# Reading an antibody interface with ribosomal protein bL21

The starting design is an antibody Fv that sits mainly against the strands of bL21, a protein of the bacterial large ribosomal subunit.

Target: MYAIIETGGKQYKVSQGDVIEVELIEAKRHVTFDKVLLISEDGKPEIGTPYVKGAKVSAKVLDTGKDVKVTTFKFKHKTNYHRTIGHRQPFTRVEIEEVKHGA

Starting design: VH: QVQLVQSGAEVKKPGASVKVSCKAFGYTFTKYIIHWVRQAPGQGLEWVGWILTDVDYANYAQKFQGRVTMTRDTSISTAYMELSRLRSDDTAVYYCARGLSIIQLNTALDYWGQGTMVTVSS VL: DIQMTQSPSSVSASVGDRVTIACRASQSINNYLNWYQQRPGKAPQLLIYAASTLQSGVPSRFSGSGSGTDFTLTINSLQPEDFATYYCQQYYSRSSTFGGGTKLEIK

Modelled complex:
């Protein structure tokens, strides 16, 4: 199961356990992404118009950084290392905790 | 090696539709998105849109909204772009290209097809 | 849409020269900028992404710099295969746009 979230004007394909780097968010220990464009489970999409109503993606804030080459990647135990896209700007690194369907 | 192979040249009359194919080789098709970019003769590059490859979900440039439809067939690792109500100013080479990232949808385009010439003339 | 303006539209240079190509965005795009090379009769090829990150297999004589609105592609010690058209592309917004191109010709 994955979701497509929108944050900072960017779209990210995310699953539980993924670690991603997004546009800087005000520092908190946790964040909820409520701009969910799509949720796909077992190849069956729930598509928003433009957002899936009631859907949420919760994440744990790991850190923030800037002026350092930033790597966006998925990390899972025994899974493949995904292609890295570097950028040198303020960012928030988060770990995806849960993809929650809408009501 | 990663390769995108497109369908052959098309000649169409105004008002017709064209469907261009883009077959992927050498990578897991459903992990990457496909962009479409066109180039009129002697002109620059113009972004048409992108499509997810595992589900039917696309994003089009405003200029093409309502005339373009992007689809895919995962069983043959092939993306399609269909442009309807063709005009003479749709004459261009149409490229498919792969997005660099499997995570971020708006990305650089790291592999390109060879291009498909579409000519629209009376 | 974010407008991307390239300058110059064309430049003549000799093998061994250093060439600089500029790209300006109509608003800040942070470092979300790509550079492509297109040789005559060929599809574009990615040179640089994230403003300054060199794509795998691209010679080190290519470099990119800039952030915000002003970006530069530099080619050190031009080679015969570098005579091509160069495009910048923003990928900051959902609707990506390309610059108008810069044609690099043999003097």

Binder residues are marked VH or VL and numbered sequentially along each chain, not by an antibody scheme. Every structure and effect on binding here is a computed prediction, not a measurement.

In CDR-H3, VH Ile103 and Leu105 form backbone hydrogen bonds with target Lys13 and Gln11. In CDR-H2, VH Leu52, Val55 and Tyr57 cover a nonpolar patch of target Ile4, Leu38, Pro45 and Ile47, while VH Asp54 meets target Tyr2 and Lys13. VL Tyr32 touches target Lys10 and Glu23, and VL Arg94 pairs with target Glu6.

Each mutant is compared with the template, the best design so far.

## 1. VL Ser93Gly

Does the VL Ser93Gly mutant bind more tightly than the starting design?

Prediction: Yes, more tightly, and it becomes the template. In CDR-L3, serine only grazes target Lys10, whereas glycine lightly brushes Gly9, Lys10 and Gln11. VL Tyr92 loses its backbone hydrogen bond to target Lys10. These contacts hardly explain the gain, though removing the side chain may help the loop settle.

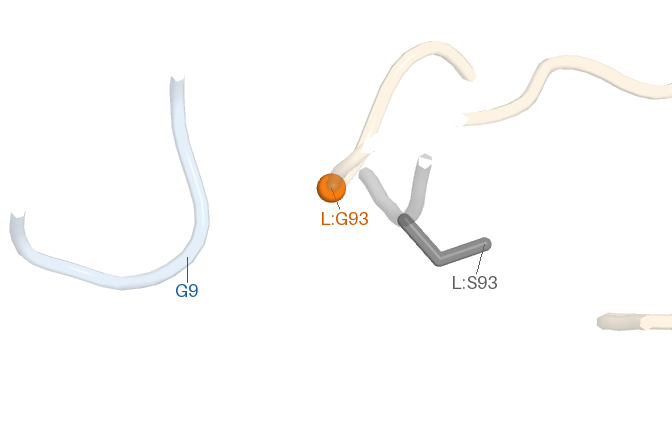
VL Ser93Gly beside target Gly9, with old side chains gray, new ones orange and target residues blue throughout the close-ups. Only one of the repeated predictions is pictured each time, with dashes for its possible hydrogen bonds; the text goes by what most predictions agree on, which may be fewer bonds.

## 2. VH Leu52Met, VH Asp54Ile and VL Arg94Gln

Do VH Leu52Met, VH Asp54Ile and VL Arg94Gln together affect binding?

Prediction: They seem to, and binding weakens greatly. Methionine still rests on target Ile4, but isoleucine gives up the hydrogen bond to target Tyr2 and the salt bridge to Lys13. Glutamine reduces the salt bridge with target Glu6 to a hydrogen bond, and the binder shifts. Lost charge pairing is a plausible cause, but no mutation is isolated.

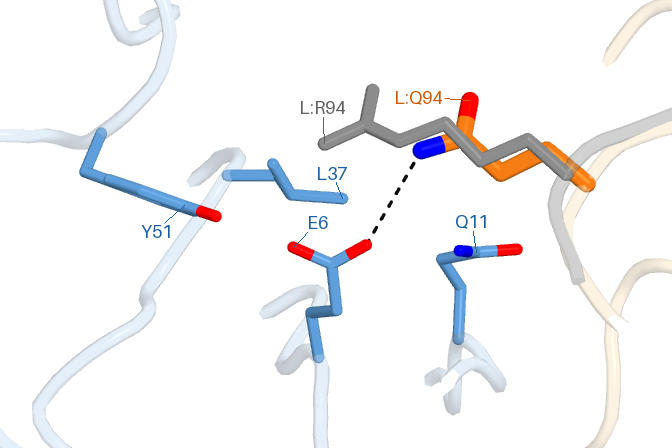
VL Arg94Gln with target Glu6, Gln11, Leu37 and Tyr51.

## 3. VL Asn30Tyr

Is VL Asn30Tyr harmful or helpful to the complex?

Prediction: Neither; it is roughly neutral, and the template stays. Both residues lie against target Gln89 from CDR-L1. Tyrosine drops asparagine's hydrogen bond to target Glu23, while VL Tyr32 gains one to target Gln89, which may compensate.

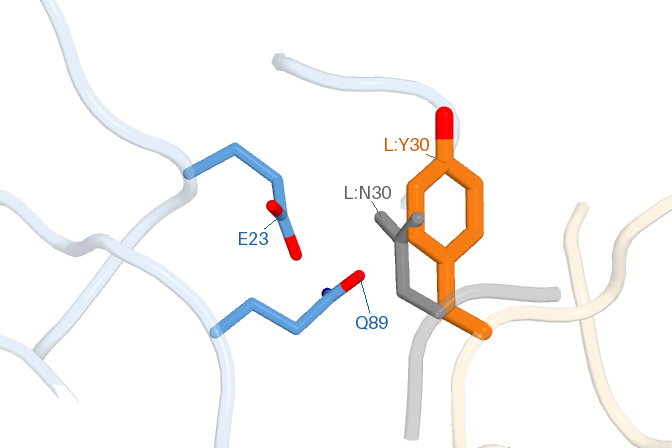
VL Asn30Tyr with target Glu23 and Gln89.

## 4. VL Gly93Asp

True or false: would VL Gly93Asp outperform the template in binding?

Prediction: False, it would underperform. Of glycine's faint contacts, aspartate keeps only target Gly9. The backbone hydrogen bond from VL Tyr92 to target Lys10 returns without rescuing the mutant. Since glycine beats both serine and aspartate, small size or backbone freedom probably matters here.

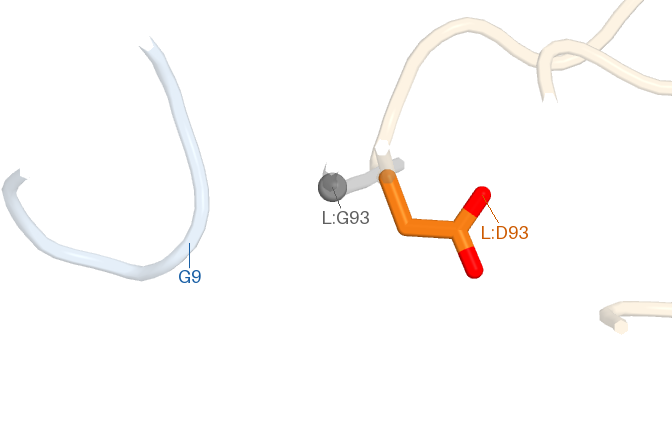
VL Gly93Asp next to target Gly9.

## 5. VH Gln104Leu

Which direction does binding move with VH Gln104Leu?

Prediction: Upward, and the mutation joins VL Ser93Gly in the template. Glutamine at this CDR-H3 position leans on target Tyr12. Leucine keeps that contact and also reaches target Lys10. An aromatic ring and the hydrocarbon stem of a lysine both offer nonpolar surface, which likely suits leucine better than a polar amide.

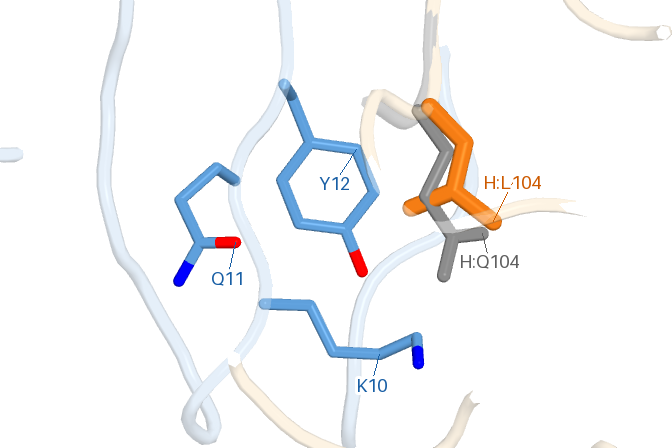
VH Gln104Leu with target Lys10, Gln11 and Tyr12.

## 6. VL Tyr32Arg

What happens to affinity when VL Tyr32Arg is introduced?

Prediction: Affinity falls sharply. The CDR-L1 tyrosine lies against target Lys10 and hydrogen-bonds to Glu23. Arginine still touches that lysine and makes a salt bridge with the glutamate, but it brings two positive charges close together. Repulsion and loss of the ring appear to outweigh the new pairing.

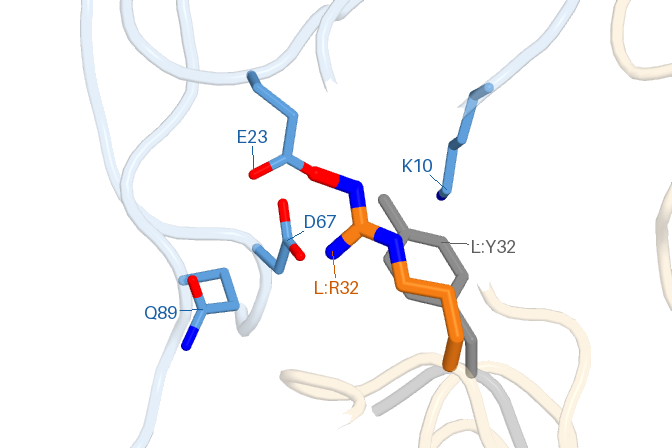
VL Tyr32Arg among target Lys10, Glu23, Asp67 and Gln89.

## 7. VL Tyr91Gln

Does the VL Tyr91Gln mutant hold the target more tightly than the template does?

Prediction: No, less tightly. Either residue hydrogen-bonds to target Lys10 through its backbone, so the contacts leave the loss unexplained. The ring may help support CDR-L3 from within the antibody.

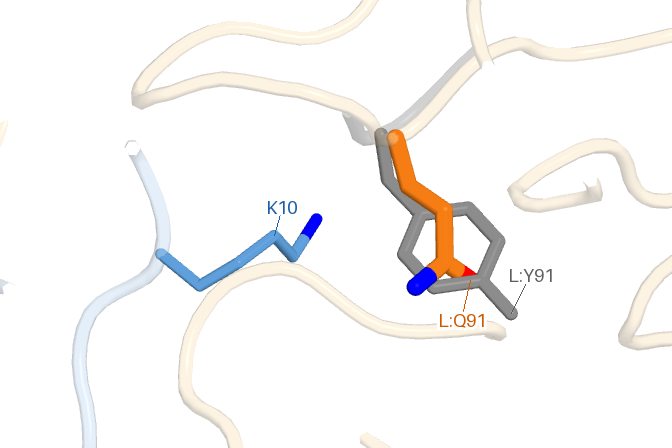
VL Tyr91Gln beside target Lys10.

## 8. VH Ile103Asp

Does VH Ile103Asp change how the antibody binds?

Prediction: It seems to, as binding weakens. The backbone bond to target Lys13 and the contact with Ile20 survive, but packing against Tyr12 disappears. Aspartate also puts its negative charge near target Asp18. It is probably a poor match for a nonpolar surface with an acidic neighbor.

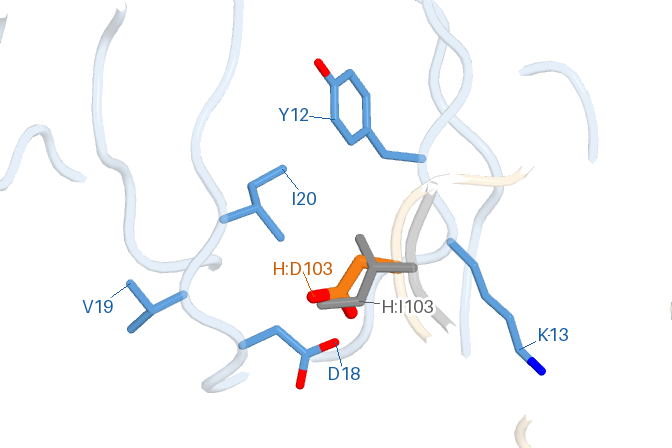
VH Ile103Asp with target Tyr12, Lys13, Asp18 and Ile20.

## 9. VL Ser52Phe

Does VL Ser52Phe help or harm the complex?

Prediction: Neither; binding is about the same, and the mutation is not kept. The CDR-L2 serine has no consistent contact with the target, while phenylalanine reaches target Val68 and Lys69. Extra contact outside the main site need not improve predicted binding.

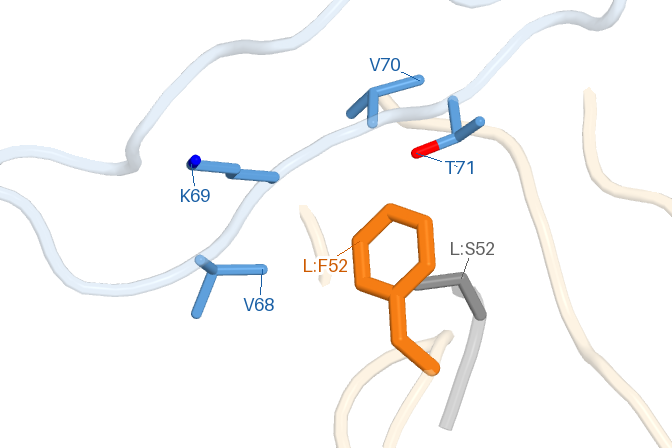
VL Ser52Phe with target Val68, Lys69, Val70 and Thr71.

## 10. VH Asp54Met, VL Asn31His and VL Tyr32Glu

True or false: would VH Asp54Met, VL Asn31His and VL Tyr32Glu together outperform the template?

Prediction: False, the mutant would fall far short. In the template, VH Asp54 hydrogen-bonds to target Tyr2, VL Asn31 skims target Gln89, and VL Tyr32 engages target Lys10 and Glu23. The mutant cannot be placed reliably, so its contacts are unknown. Glutamate might repel target Glu23, but any of the mutations could contribute.

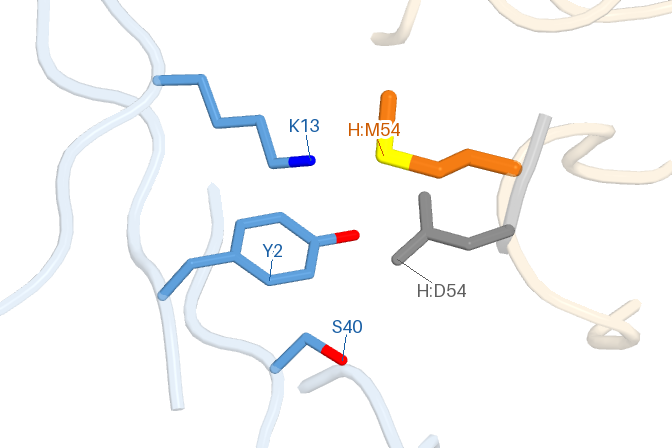
VH Asp54Met with target Tyr2, Lys13 and Ser40.

## 11. VH Asp54Trp, Val55Leu and Tyr57Phe

Which way does binding move with VH Asp54Trp, Val55Leu and Tyr57Phe?

Prediction: Steeply downward. Locally, little looks amiss. Tryptophan keeps a hydrogen bond to target Tyr2 and rests on Lys13, leucine trades target Gly43 for Leu38 while retaining Pro45, and phenylalanine still covers target Leu38 and Ile47.

However, the binder moves. VL Arg94 gains a hydrogen bond to target Tyr51 but leaves Gln11, VH Ile103 leaves target Tyr12, and VL Tyr91 loses its bond to target Lys10. The combined bulk in CDR-H2 may push the other loops out of place.

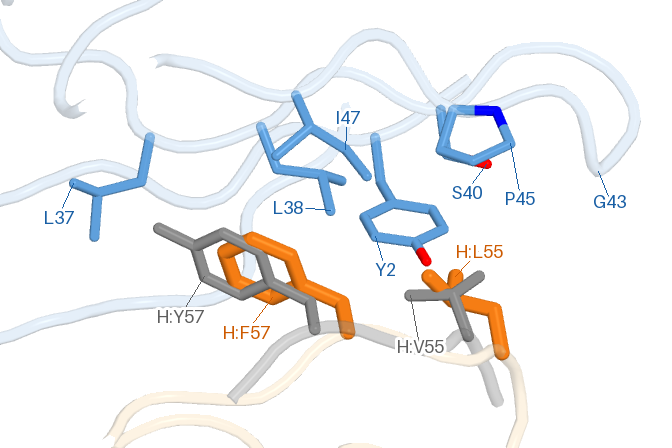
VH Val55Leu and Tyr57Phe near target Tyr2, Leu38, Gly43, Pro45 and Ile47.

## 12. VH Val55Ser

What does VH Val55Ser do to affinity?

Prediction: Affinity drops substantially. Valine nestles against target Gly43 and Pro45, whereas serine only brushes Tyr2 and Leu38. Target Lys13 gains a salt bridge with VH Asp54 and a hydrogen bond with the backbone of VH Thr30. These polar gains apparently cannot replace valine's nonpolar fit.

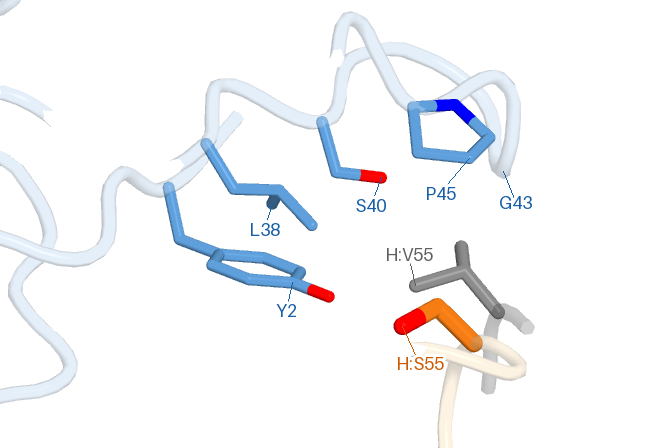
VH Val55Ser with target Tyr2, Leu38, Ser40, Gly43 and Pro45.

## 13. VH Leu105His

Does the VH Leu105His mutant bind more tightly than the template?

Prediction: No, far less tightly. Leucine sits against target Ile4 and Gln11 while its backbone pairs with that of Gln11. With histidine, no dependable arrangement of the complex emerges. A polar ring may be unable to fill leucine's place, though there are no new contacts to confirm this.

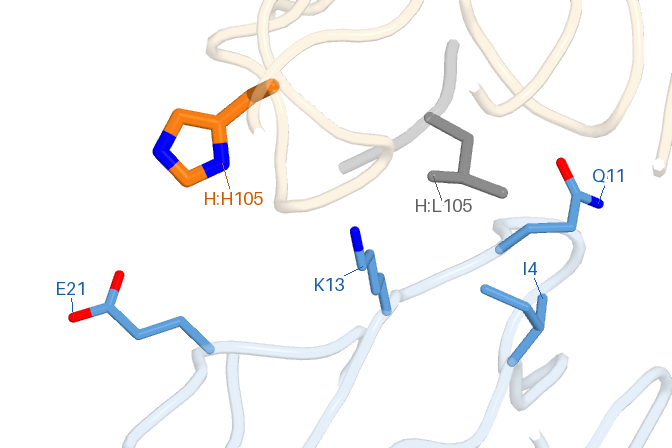
VH Leu105His overlaid on the template's pose, with target Ile4, Gln11, Lys13 and Glu21.

## 14. VH Ile33Asn, VH Ile102Pro and VL Ser95Glu

Do VH Ile33Asn, VH Ile102Pro and VL Ser95Glu make a difference to binding?

Prediction: They seem to, as binding improves, and all three enter the template. VH position 33 in CDR-H1 and VL position 95 in CDR-L3 make no lasting target contact before or after. Proline, like isoleucine, merely grazes target Lys13, and VL Tyr91 loses its backbone bond to target Lys10. The contacts do not account for the gain. Proline might stiffen CDR-H3, but the credit belongs to the set.

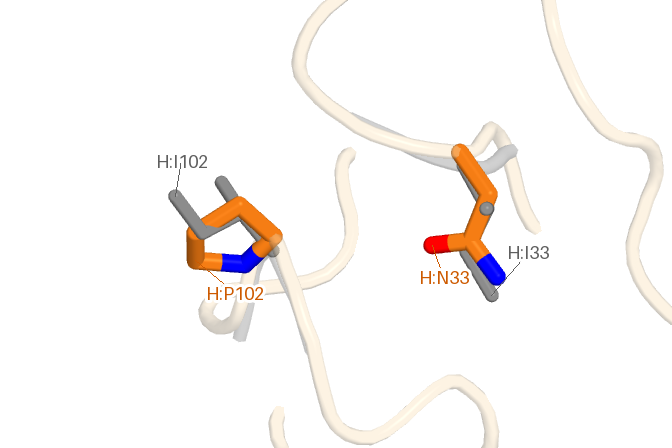
VH Ile102Pro and Ile33Asn, with no target residue near enough to draw.

## 15. VH Ile103Val, VH Leu105Gln and VL Arg94Asn

Is the combination of VH Ile103Val, VH Leu105Gln and VL Arg94Asn harmful or helpful?

Prediction: Very harmful. The CDR-H3 backbone bonds persist, but valine no longer reaches target Ile20 and glutamine loses target Ile4. Asparagine hydrogen-bonds to target Gln11, the salt bridge with Glu6 is gone, and the binder changes position. Backbone pairing alone seems insufficient, although the individual costs cannot be separated.

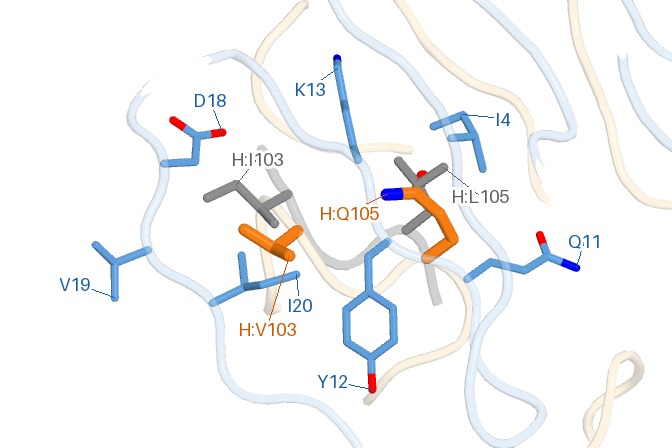
VH Ile103Val and Leu105Gln near target Ile4, Gln11, Tyr12, Lys13 and Ile20.

## 16. VH Val55Trp, VH Leu104Tyr and VL Tyr32Asp

True or false: would a mutant with VH Val55Trp, VH Leu104Tyr and VL Tyr32Asp outbind the template?

Prediction: False, it would underperform badly. Tryptophan keeps target Pro45 and adds Ile47. The new tyrosine keeps target Tyr12 and bonds to the backbone of Glu21, but leaves Lys10. Aspartate replaces packing against target Lys10 with a salt bridge, close to the like charge of Glu23. VH Ile103 also loses target Tyr12, and VL Tyr92 its backbone bond to target Lys10. Added bulk and repulsion may both contribute.

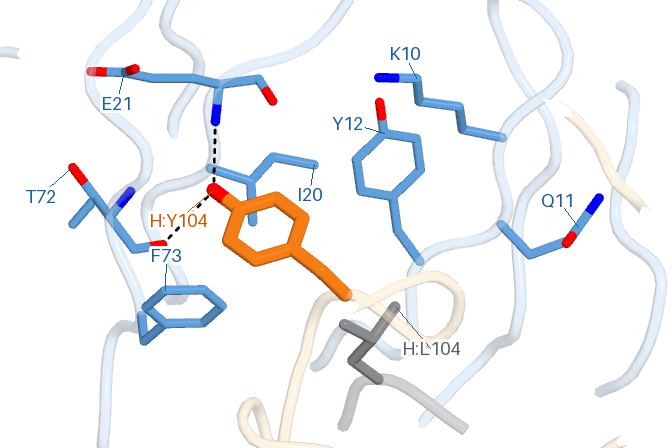
VH Leu104Tyr near target Lys10, Tyr12, Ile20 and Glu21.

## The final design and what bL21 wants

The best design overall is mutant 14, carrying VH Ile33Asn, Ile102Pro and Gln104Leu with VL Ser93Gly and Ser95Glu. It is predicted to bind far better than the start, with a confidently modelled interface.

Final design: VH: QVQLVQSGAEVKKPGASVKVSCKAFGYTFTKYNIHWVRQAPGQGLEWVGWILTDVDYANYAQKFQGRVTMTRDTSISTAYMELSRLRSDDTAVYYCARGLSPILLNTALDYWGQGTMVTVSS VL: DIQMTQSPSSVSASVGDRVTIACRASQSINNYLNWYQQRPGKAPQLLIYAASTLQSGVPSRFSGSGSGTDFTLTINSLQPEDFATYYCQQYYGRESTFGGGTKLEIK

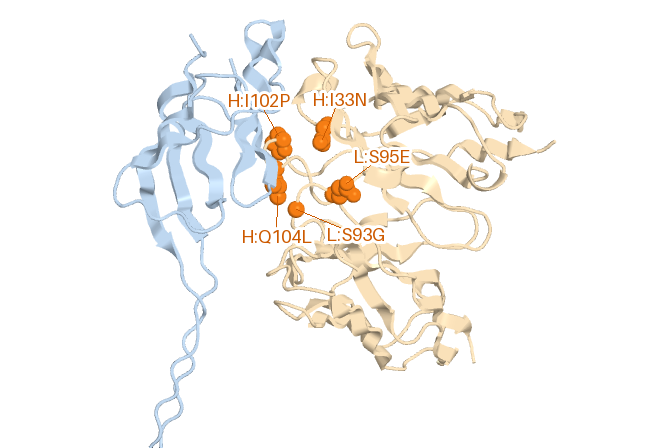
The whole final complex, with the target pale blue, the binder pale orange and side chains that differ from the start as orange spheres.

The predictions favor a CDR-H3 that pairs its backbone with target Gln11 and Lys13 and lays aliphatic side chains around them. VH Ile103 covers target Tyr12 and Ile20, VH Leu104 meets target Lys10 and Tyr12, and VH Leu105 rests on target Ile4. In CDR-H2, they favor compact, nonpolar VH Val55 against target Pro45, with VH Leu52 and Tyr57 covering the adjoining patch.

VL position 32 does best with tyrosine, probably because a charge of either sign meets a like charge on target Lys10 or Glu23. CDR-L3 does best with Tyr91 and Gly93. VH Asp54 at target Tyr2 and VL Arg94 at target Glu6 look worth keeping, as does the trio from mutant 14, though all are tested only in combinations.

The predictions argue against polar replacements at the aliphatic positions, charge at VL position 32 and, less certainly, extra bulk in CDR-H2.